User: How does this starting antibody Fv sit on its target, an Npun_F0494 family protein from Anthocerotibacteraceae?

Target: MTSLESAIQVRALRALRCVTVTDQALACMVKASIPLADFVGERGQGLGYSRRPVSQLSAEDDLMWLIRVGVLRREVDGQGITDRFRLTPLGLKIYNGLDRTPAHPLEQGYDWLLRRLPY

Starting design: VH: EVHLVESGGGLVQPGRSLRLSCAASGFTFSDYLMHWVRQAPGKGLEWVSDINGSGRFTGYADSVKGRFTVSRDNAKNSLYLQMNSLRGEDTAIYYCAKEEYEDGDGFHLYMDVWGQGTTVTVSS VL: DIQMTQSPILLSASVGDRVTITCRASQSIKKDLNWYQQRTNGSPRLLIYAANKLQSGVPSRFSGSGSGTDFTLTINSLQPDDEADYYCQQSFQFRRFTFGAGTRLEIK

A model of the two together, with the target as the first chain:
């Protein structure tokens, strides 16, 4: 594994430890896409796709961050980009090796800060 | 070249336990889900269990749930199946298999490499 | 669980024949259907994945088709080495795969 590939995987893994998106949601996204609405509020928690009820803005922030780190992608249909999310090949590789140790509070803060940077 | 070699089969009495091993080589073992599939004498293939690359997530067929435990040791490139409370219907050749995928409309999953199998006979 | 029904159970044919084996799923599995070959005293070998994609090293006389619930494996110009058992397997249900009961192909 190259040092660049290792750094990409480390960033993606850290992001996954810090978002509210569950391992159950990731498993579902191996075969299917999940719409944004299914991550939001009591519905998202009830479906098991979010660890806790979160606002649409918070859910979207987490999902867009997972796209930026290369874990997720938007589903595209005949009418263009949808509000549905699915796993990338990198995301599948990371999920297959996932041993999801809970993120330390400092790590959570660092990850949240990284999202706000322009890269 | 990808190779899988099962071992640990044998003759055991009902109610006893047996541990199967699968030695893997030729690929980055920790990156892949692995499967156990069995075949009773004169019968077809039956999926038994799977385990993800880290060993954290496992799945089981209803016929073995609660009695069998799949595990892996990525440092030793080895997959294991602990079989407890064995019954006559567990008599089979047990294969390990490597999962592979293709990105399409969802991920298409398949078992691209299989071992030669190890025979378990459960008999009084 | 998704049930996979294969037919025929036993098929007898001659070298050079074109043979077809069918597999039916109890619900739509889209194209998540694989075919395996198992020769006498051998282990399973992948032939076809994703309904119609040929695995590397598999002769082009093998082909697969279908989607949804109905799938076929076709062998054109049957060869002596094709005598084997053939299994379909669905991978639609993540981490809960199921196999058909198998089709035995005998060469006359």
């Amino acid at each position: 594994m190259t040092s660049l590939e290792s750094a990409i995987q480390v960033r993606a893994l850290r992001a996954l430890r810090c978002v509210t998106v569950t391992d159950q949601a990731l498993a579902c996204m191996v075969k299917a896409s999940i719409p944004l609405a299914d991550f939001v509020g009591e519905r998202g928690q009830g479906l098991g796709y979010s660890r806790r009820p979160v606002s649409q803005l918070s859910a979207e922030d987490d999902l867009m961050w997972l796209i930026r780190v290369g874990v997720l992608r938007r589903e595209v249909d005949g009418q263009g980009i949808t509000d549905r999310f699915r796993l990338t090949p990198l995301g599948l590789k990371i999920y297959n090796g996932l041993d999801r140790t809970p993120a330390h509070p400092l790590e959570q803060g660092y990850d949240w800060l990284l999202r706000r940077l322009p890269y | 070249e990808v190779h899988l070699v099962e071992s640990g089969g044998g003759l055991v009495q009902p109610g006893r336990s047996l541990r199967l091993s699968c030695a893997a080589s030729g690929f980055t073992f920790s990156d892949y889900l692995m499967h156990w599939v069995r075949q009773a004498p004169g019968k077809g293939l039956e999926w038994v269990s799977d385990i993800n690359g880290s060993g954290r997530f496992t799945g089981y067929a209803d016929s073995v749930k609660g009695r069998f435990t799949v595990s892996r040791d990525n440092a030793k490139n080895s997959l294991y199946l602990q079989m407890n409370s064995l019954r006559g219907e567990d008599t089979a050749i047990y294969y390990c298999a490597k999962e592979e995928y293709e990105d399409g409309d969802g991920f298409h999953l398949y078992m691209d490499v299989w071992g030669q199998g190890t025979t378990v006979t459960v008999s009084s | 669980d998704i049930q996979m029904t294969q037919s025929p159970i036993l098929l007898s044919a001659s070298v050079g024949d074109r043979v077809t084996i069918t597999c039916r799923a109890s619900q739509s599995i889209k194209k998540d259907l694989n075919w395996y070959q198992q020769r006498t005293n051998g282990s399973p070998r992948l032939l076809i994945y994703a309904a119609n994609k040929l695995q590397s090293g598999v002769p082009s006389r093998f082909s697969g088709s279908g989607s949804g619930t109905d799938f076929t494996l076709t062998i054109n110009s049957l060869q002596p080495d094709d005598e084997a058992d053939y299994y379909c397997q669905q991978s639609f249900q993540f981490r809960r795969f199921t196999f058909g009961a198998g089709t035995r192909l005998e060469i006359k």

Model: All structures and binding outcomes here come from computation rather than measurement. Numbering is sequential along each chain.

Heavy Asn52, Gly53 and Ser54 in CDR-H2 hydrogen-bond to the backbone of target Asn96. In CDR-H3, heavy Phe107 rests against target Val30, Leu87, Thr88, Pro89 and Leu92, while heavy Asp103 pairs with target Arg73. Light Asp32 forms a salt bridge with target Lys31, and light Phe94 lies against target Ala27, Val30 and Tyr95. Each step is compared with the template, the best design so far.

User: What happens with heavy L109G + light D32G + light F92L?

Model: Predicted binding is far weaker, so the template stays. Heavy Leu109 and light Phe92 only graze the target, but glycine at light 32 removes the carboxylate that pairs with target Lys31. That is a plausible cost, though the variant cannot be placed reliably and no change is isolated.

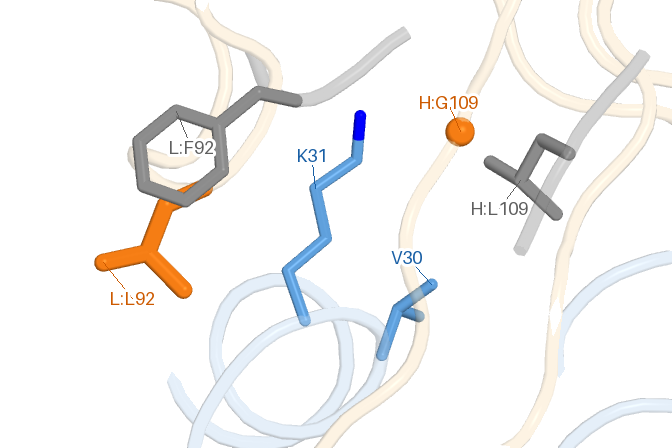
Heavy L109G and light F92L beside target Val30 and Lys31, with old side chains gray, new ones orange and target residues blue. Only one of the repeated predictions is pictured each time, with dashes for its possible hydrogen bonds; the text follows the consensus of the predictions, so the two can differ.

User: What about heavy L33F?

Model: It gives a predicted gain and becomes the template. At this CDR-H1 position, leucine hardly reaches target Asn96, whereas phenylalanine lies against both target Tyr95 and Asn96. The broad ring probably fills space that leucine leaves open. Nearby, heavy Phe57 gains contact with target Tyr95 and Leu98, and heavy Asn52 bonds to the latter's backbone, although heavy Ser54 loses its backbone bond to target Asn96.

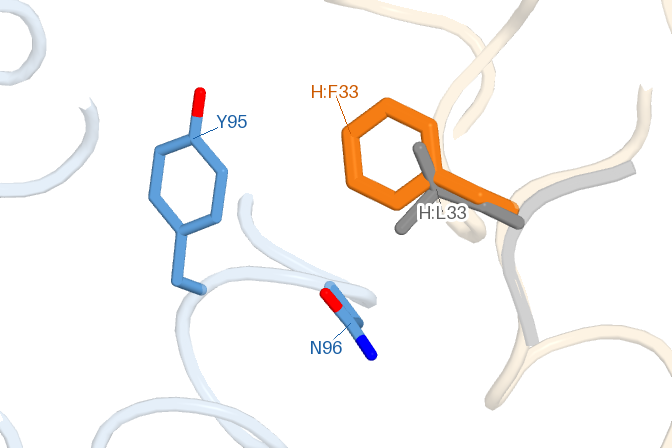
Heavy L33F with target Tyr95 and Asn96.

User: And heavy G106Y + light N52S + light F92E?

Model: This comes out ahead in the prediction, and all three changes carry forward. Heavy Tyr106 leans on target Lys31, which glycine only skims, and the backbone of heavy Asp105 gains a hydrogen bond to target Arg86. Heavy Asn52 gives up its bond to target Leu98. Light 52 makes no lasting contact either way, and light 92 remains marginal, so tyrosine is the likeliest contributor, though it is not tested alone.

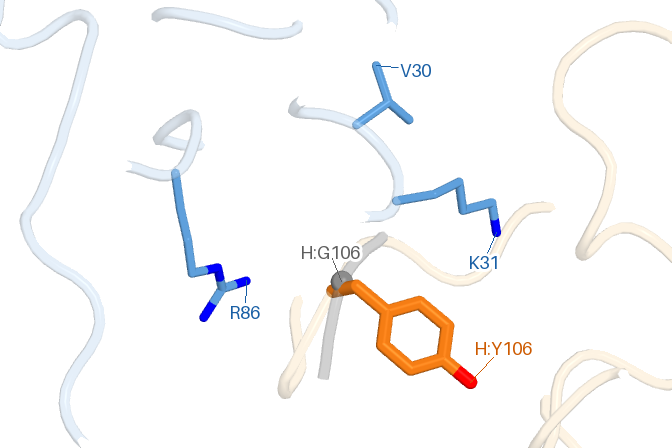
Heavy G106Y with target Val30, Lys31 and Arg86.

User: How does heavy G104V fare?

Model: It is a predicted loss and is dropped. The glycine backbone hydrogen-bonds to target Arg86, but valine merely brushes that residue, and heavy Asp103 loses its salt bridge to it. Heavy Ser54 regains its bond to target Asn96, apparently too little to compensate. A branched side chain may restrict a CDR-H3 shape that glycine allows.

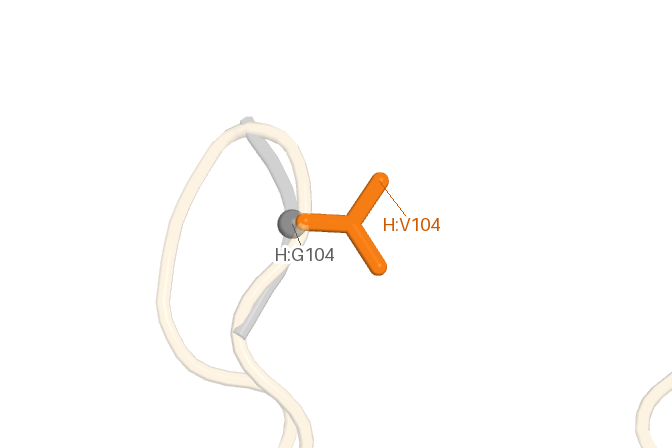
Close-up of heavy G104V, with no target residue near enough to draw.

User: What does heavy G53A do?

Model: Predicted binding is weaker, so glycine stays. Alanine keeps the backbone bond to target Asn96 and adds packing there, while heavy Arg56 gains packing against target Asp99. However, heavy Phe33 and Phe57 both lose their hold on target Tyr95, and the latter also leaves target Asp23. Even a methyl group seems enough to shift how this loop sits.

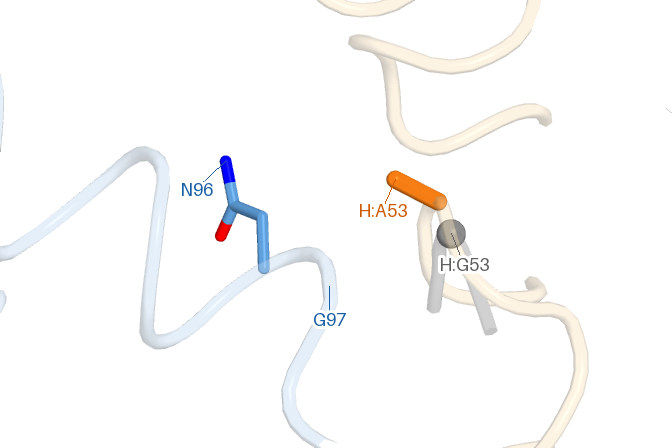
Heavy G53A with target Asn96 and Gly97.

User: How about heavy F57R + heavy L109E?

Model: The pair comes out behind in the prediction and is not kept. Both changes create salt bridges: heavy Arg57 with target Asp23, and heavy Glu109 with target Lys31, where leucine supplies packing. But arginine lacks phenylalanine's contact with target Leu98 and sits near the like charge of target Arg100. Heavy Gly53 and Ser54 also lose bonds to the target backbone, and heavy Phe33 slips off target Tyr95. The new charge pairs apparently do not repay these costs.

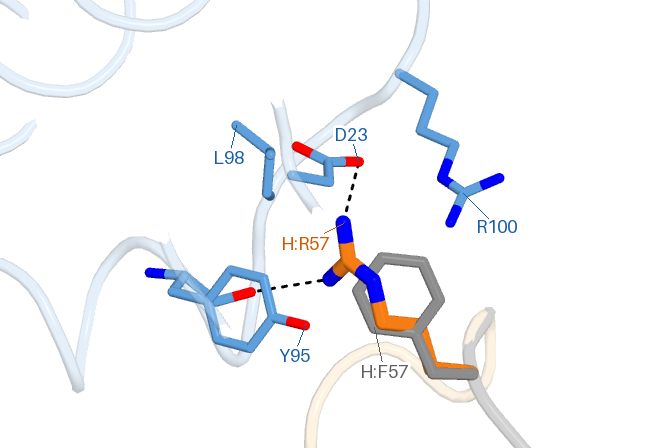
Heavy F57R with target Asp23, Tyr95, Leu98 and Arg100.

User: What comes of heavy N52S + heavy G53H?

Model: A large predicted loss, leaving the template as it is. Both original residues bond to the backbone of target Asn96. Serine shortens one side chain, and histidine adds bulk where even alanine is disfavored. Crowding is a reasonable guess, but there is no dependable placement to check it against.

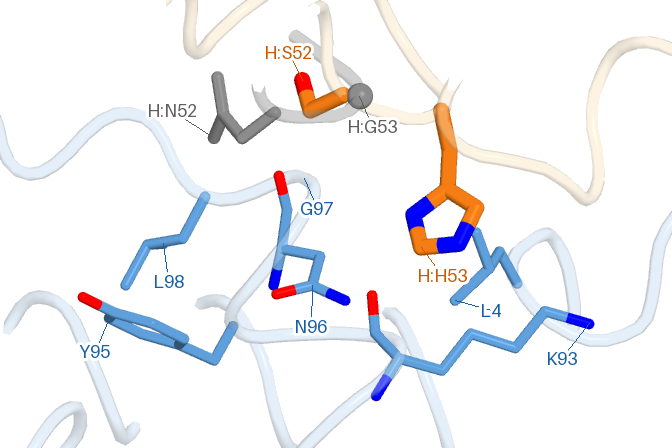
Heavy N52S + heavy G53H with target Lys93, Tyr95, Asn96, Gly97 and Leu98.

User: And heavy R56L + light D32K + light S91T?

Model: Predicted binding is much weaker, and none is kept. In the template, heavy Arg56 pairs with target Asp99, while light Asp32 and the backbone of light Ser91 engage target Lys31. The changes remove the charges needed for both salt bridges and could set lysine against lysine. The variant's position is uncertain, so that repulsion is an inference.

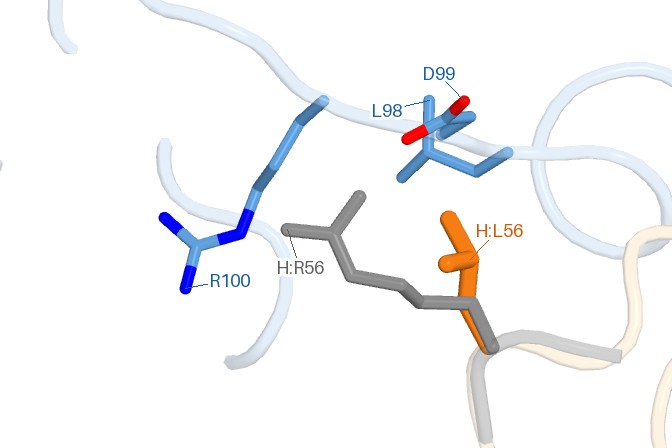
Heavy R56L, laid onto the earlier design's pose, with target Leu98, Asp99 and Arg100.

User: What about heavy E99L + light F94Y?

Model: Predicted binding is stronger, making this the template. Light Tyr94 lies against target Val30 and Lys31, giving up phenylalanine's contacts with target Ala27 and Tyr95. Heavy Phe33 now reaches target Leu92, and CDR-H2 adds hydrogen bonds to target Tyr95 and Asn96, although salt bridges to target Arg86, Lys93 and Asp99 disappear. Heavy 99 has no persistent target contact before or after, so any effect there is probably indirect. The two contributions cannot be separated.

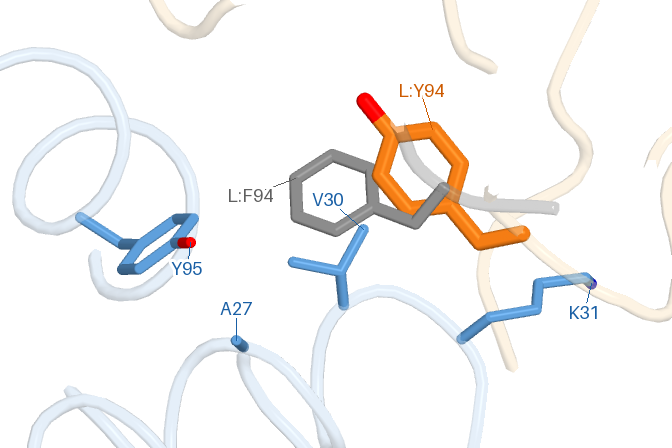
Light F94Y with target Ala27, Val30, Lys31 and Tyr95.

User: How does heavy F107Y + light S91G turn out?

Model: It falls far behind in the prediction and is discarded. Heavy Phe107 occupies the largely nonpolar patch of target Leu87, Thr88, Pro89 and Leu92, where an added hydroxyl may be hard to bury. Light Ser91 only grazes target Lys31, but glycine could loosen its loop. Without a trustworthy model of this complex, both explanations remain tentative.

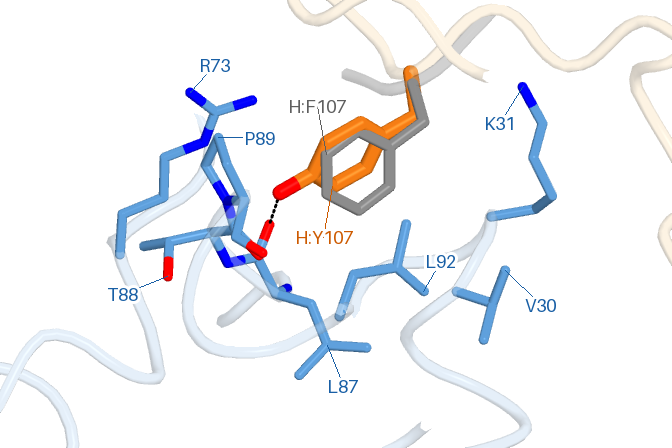
Heavy F107Y with target Val30, Lys31, Arg73, Leu87, Thr88, Pro89 and Leu92.

User: What happens with heavy G53S + heavy D105W?

Model: The predicted loss is large, and the template holds. Heavy Gly53 bonds through its backbone to target Asn96, while heavy Asp105 makes only glancing contact with target Arg73 and Arg86. No reliable binding arrangement emerges. The result fits the other losses at heavy 53, though the bulky tryptophan could also be responsible.

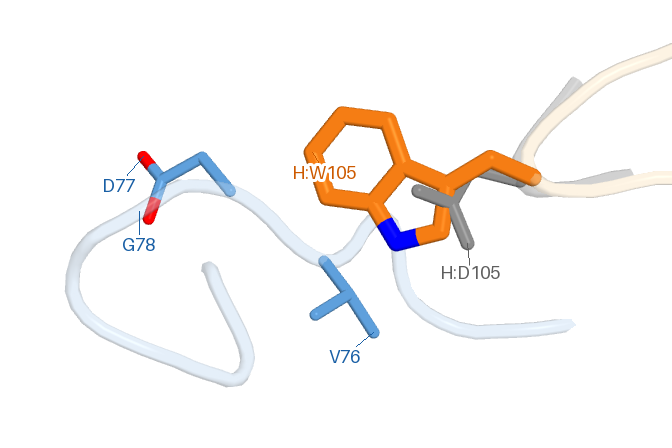
Heavy D105W, laid onto the earlier design's pose, with target Val76, Asp77 and Gly78.

User: And heavy N52I + heavy F57H?

Model: This step brings a predicted gain, and both changes enter the template. Isoleucine trades asparagine's bonds to the target backbone for packing against target Tyr95, Asn96 and Leu98. Histidine keeps phenylalanine's contacts with target Asp23, Tyr95 and Leu98 and adds a hydrogen bond to that tyrosine. Heavy Arg56 also settles against target Leu98. A nonpolar side chain and a polar ring appear to suit this mixed surface together.

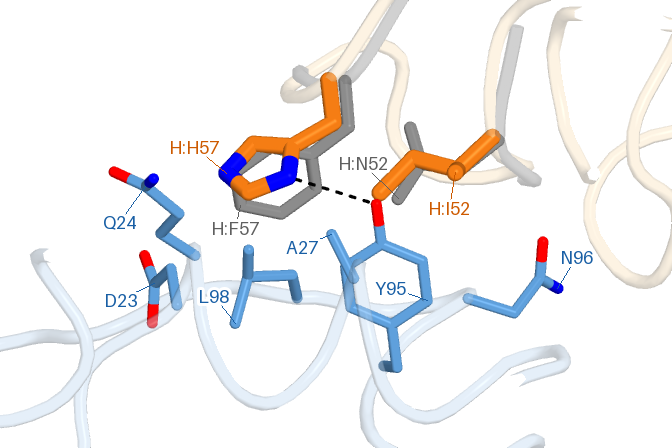
Heavy N52I + heavy F57H with target Asp23, Gln24, Ala27, Tyr95, Asn96 and Leu98.

User: What does heavy S54N + light R95K do?

Model: Predicted binding is far weaker, so neither carries forward. Heavy Asn54 reproduces serine's contacts, but light Lys95 loses arginine's hydrogen bond to target Tyr95. Heavy His57 also loses its bond to that tyrosine, and both it and heavy Arg56 come away from target Leu98. These modest substitutions may disturb a shared network, perhaps because lysine lacks arginine's reach and bonding geometry.

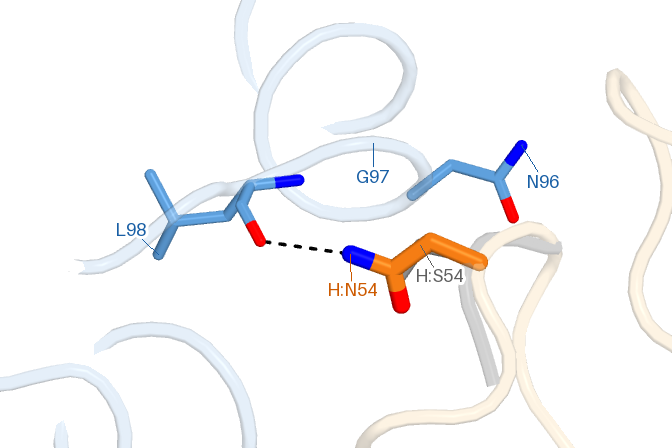
Heavy S54N with target Asn96, Gly97 and Leu98.

User: How about heavy F33P + heavy H57S + heavy E100D?

Model: It comes out behind in the prediction, and the template stays. Heavy Phe33 spans target Val30, Leu92, Tyr95 and Asn96, while proline reaches only the asparagine. Heavy Ser57 still bonds to target Tyr95 but misses target Asp23 and Leu98, and heavy Ser30 loses its bond to target Asn96. Neither residue at heavy 100 steadily engages the target. Removing the two rings probably leaves too little surface in contact.

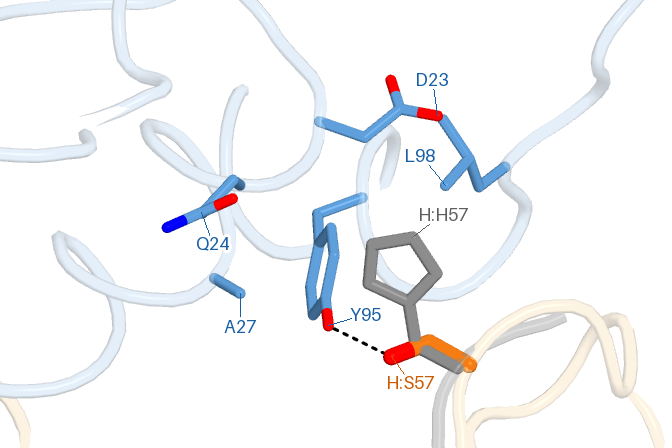
Heavy H57S with target Asp23, Gln24, Ala27, Tyr95 and Leu98.

User: Which design is best overall, and what does this target want from a binder?

Model: The best carries heavy L33F + N52I + F57H + E99L + G106Y and light N52S + F92E + F94Y. Its predicted binding is far stronger than the starting design's, and its interface is modelled with confidence.

Final design: VH: EVHLVESGGGLVQPGRSLRLSCAASGFTFSDYFMHWVRQAPGKGLEWVSDIIGSGRHTGYADSVKGRFTVSRDNAKNSLYLQMNSLRGEDTAIYYCAKLEYEDGDYFHLYMDVWGQGTTVTVSS VL: DIQMTQSPILLSASVGDRVTITCRASQSIKKDLNWYQQRTNGSPRLLIYAASKLQSGVPSRFSGSGSGTDFTLTINSLQPDDEADYYCQQSEQYRRFTFGAGTRLEIK

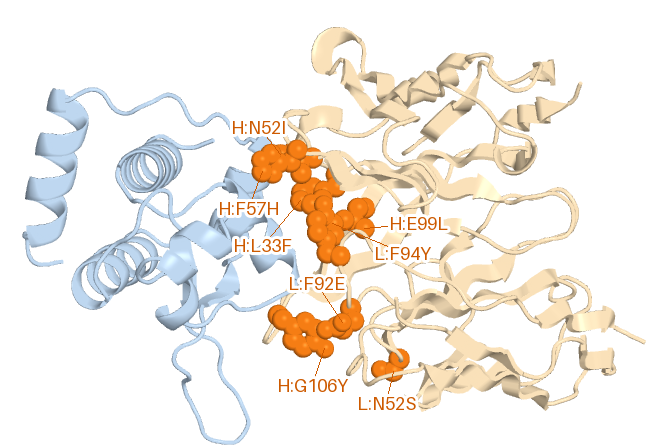
The whole final complex, with the target pale blue, the binder pale orange and side chains that differ from the start as orange spheres.

The predictions favor phenylalanine at heavy 33, the only gain traced to a single change, and phenylalanine at heavy 107 on the patch around target Pro89 and Leu92. Along target Tyr95 to Leu98, they favor heavy Ile52 together with His57, glycine at heavy 53, and keeping the hydrogen-bonding heavy Ser54 and light Arg95. Around target Lys31, the preferred design has acidic light Asp32, with heavy Leu109 and light Tyr94 supplying packing. Acidic heavy Asp103 and flexible heavy Gly104 engage target Arg73, while heavy Tyr106 ends up against target Arg86.

They disfavor the side chains tried in place of heavy Gly53 and Gly104. Less certainly, because the changes come in groups, they also argue against removing the rings at heavy 33 and 57, adding a hydroxyl at heavy 107, or losing the negative charge at light 32.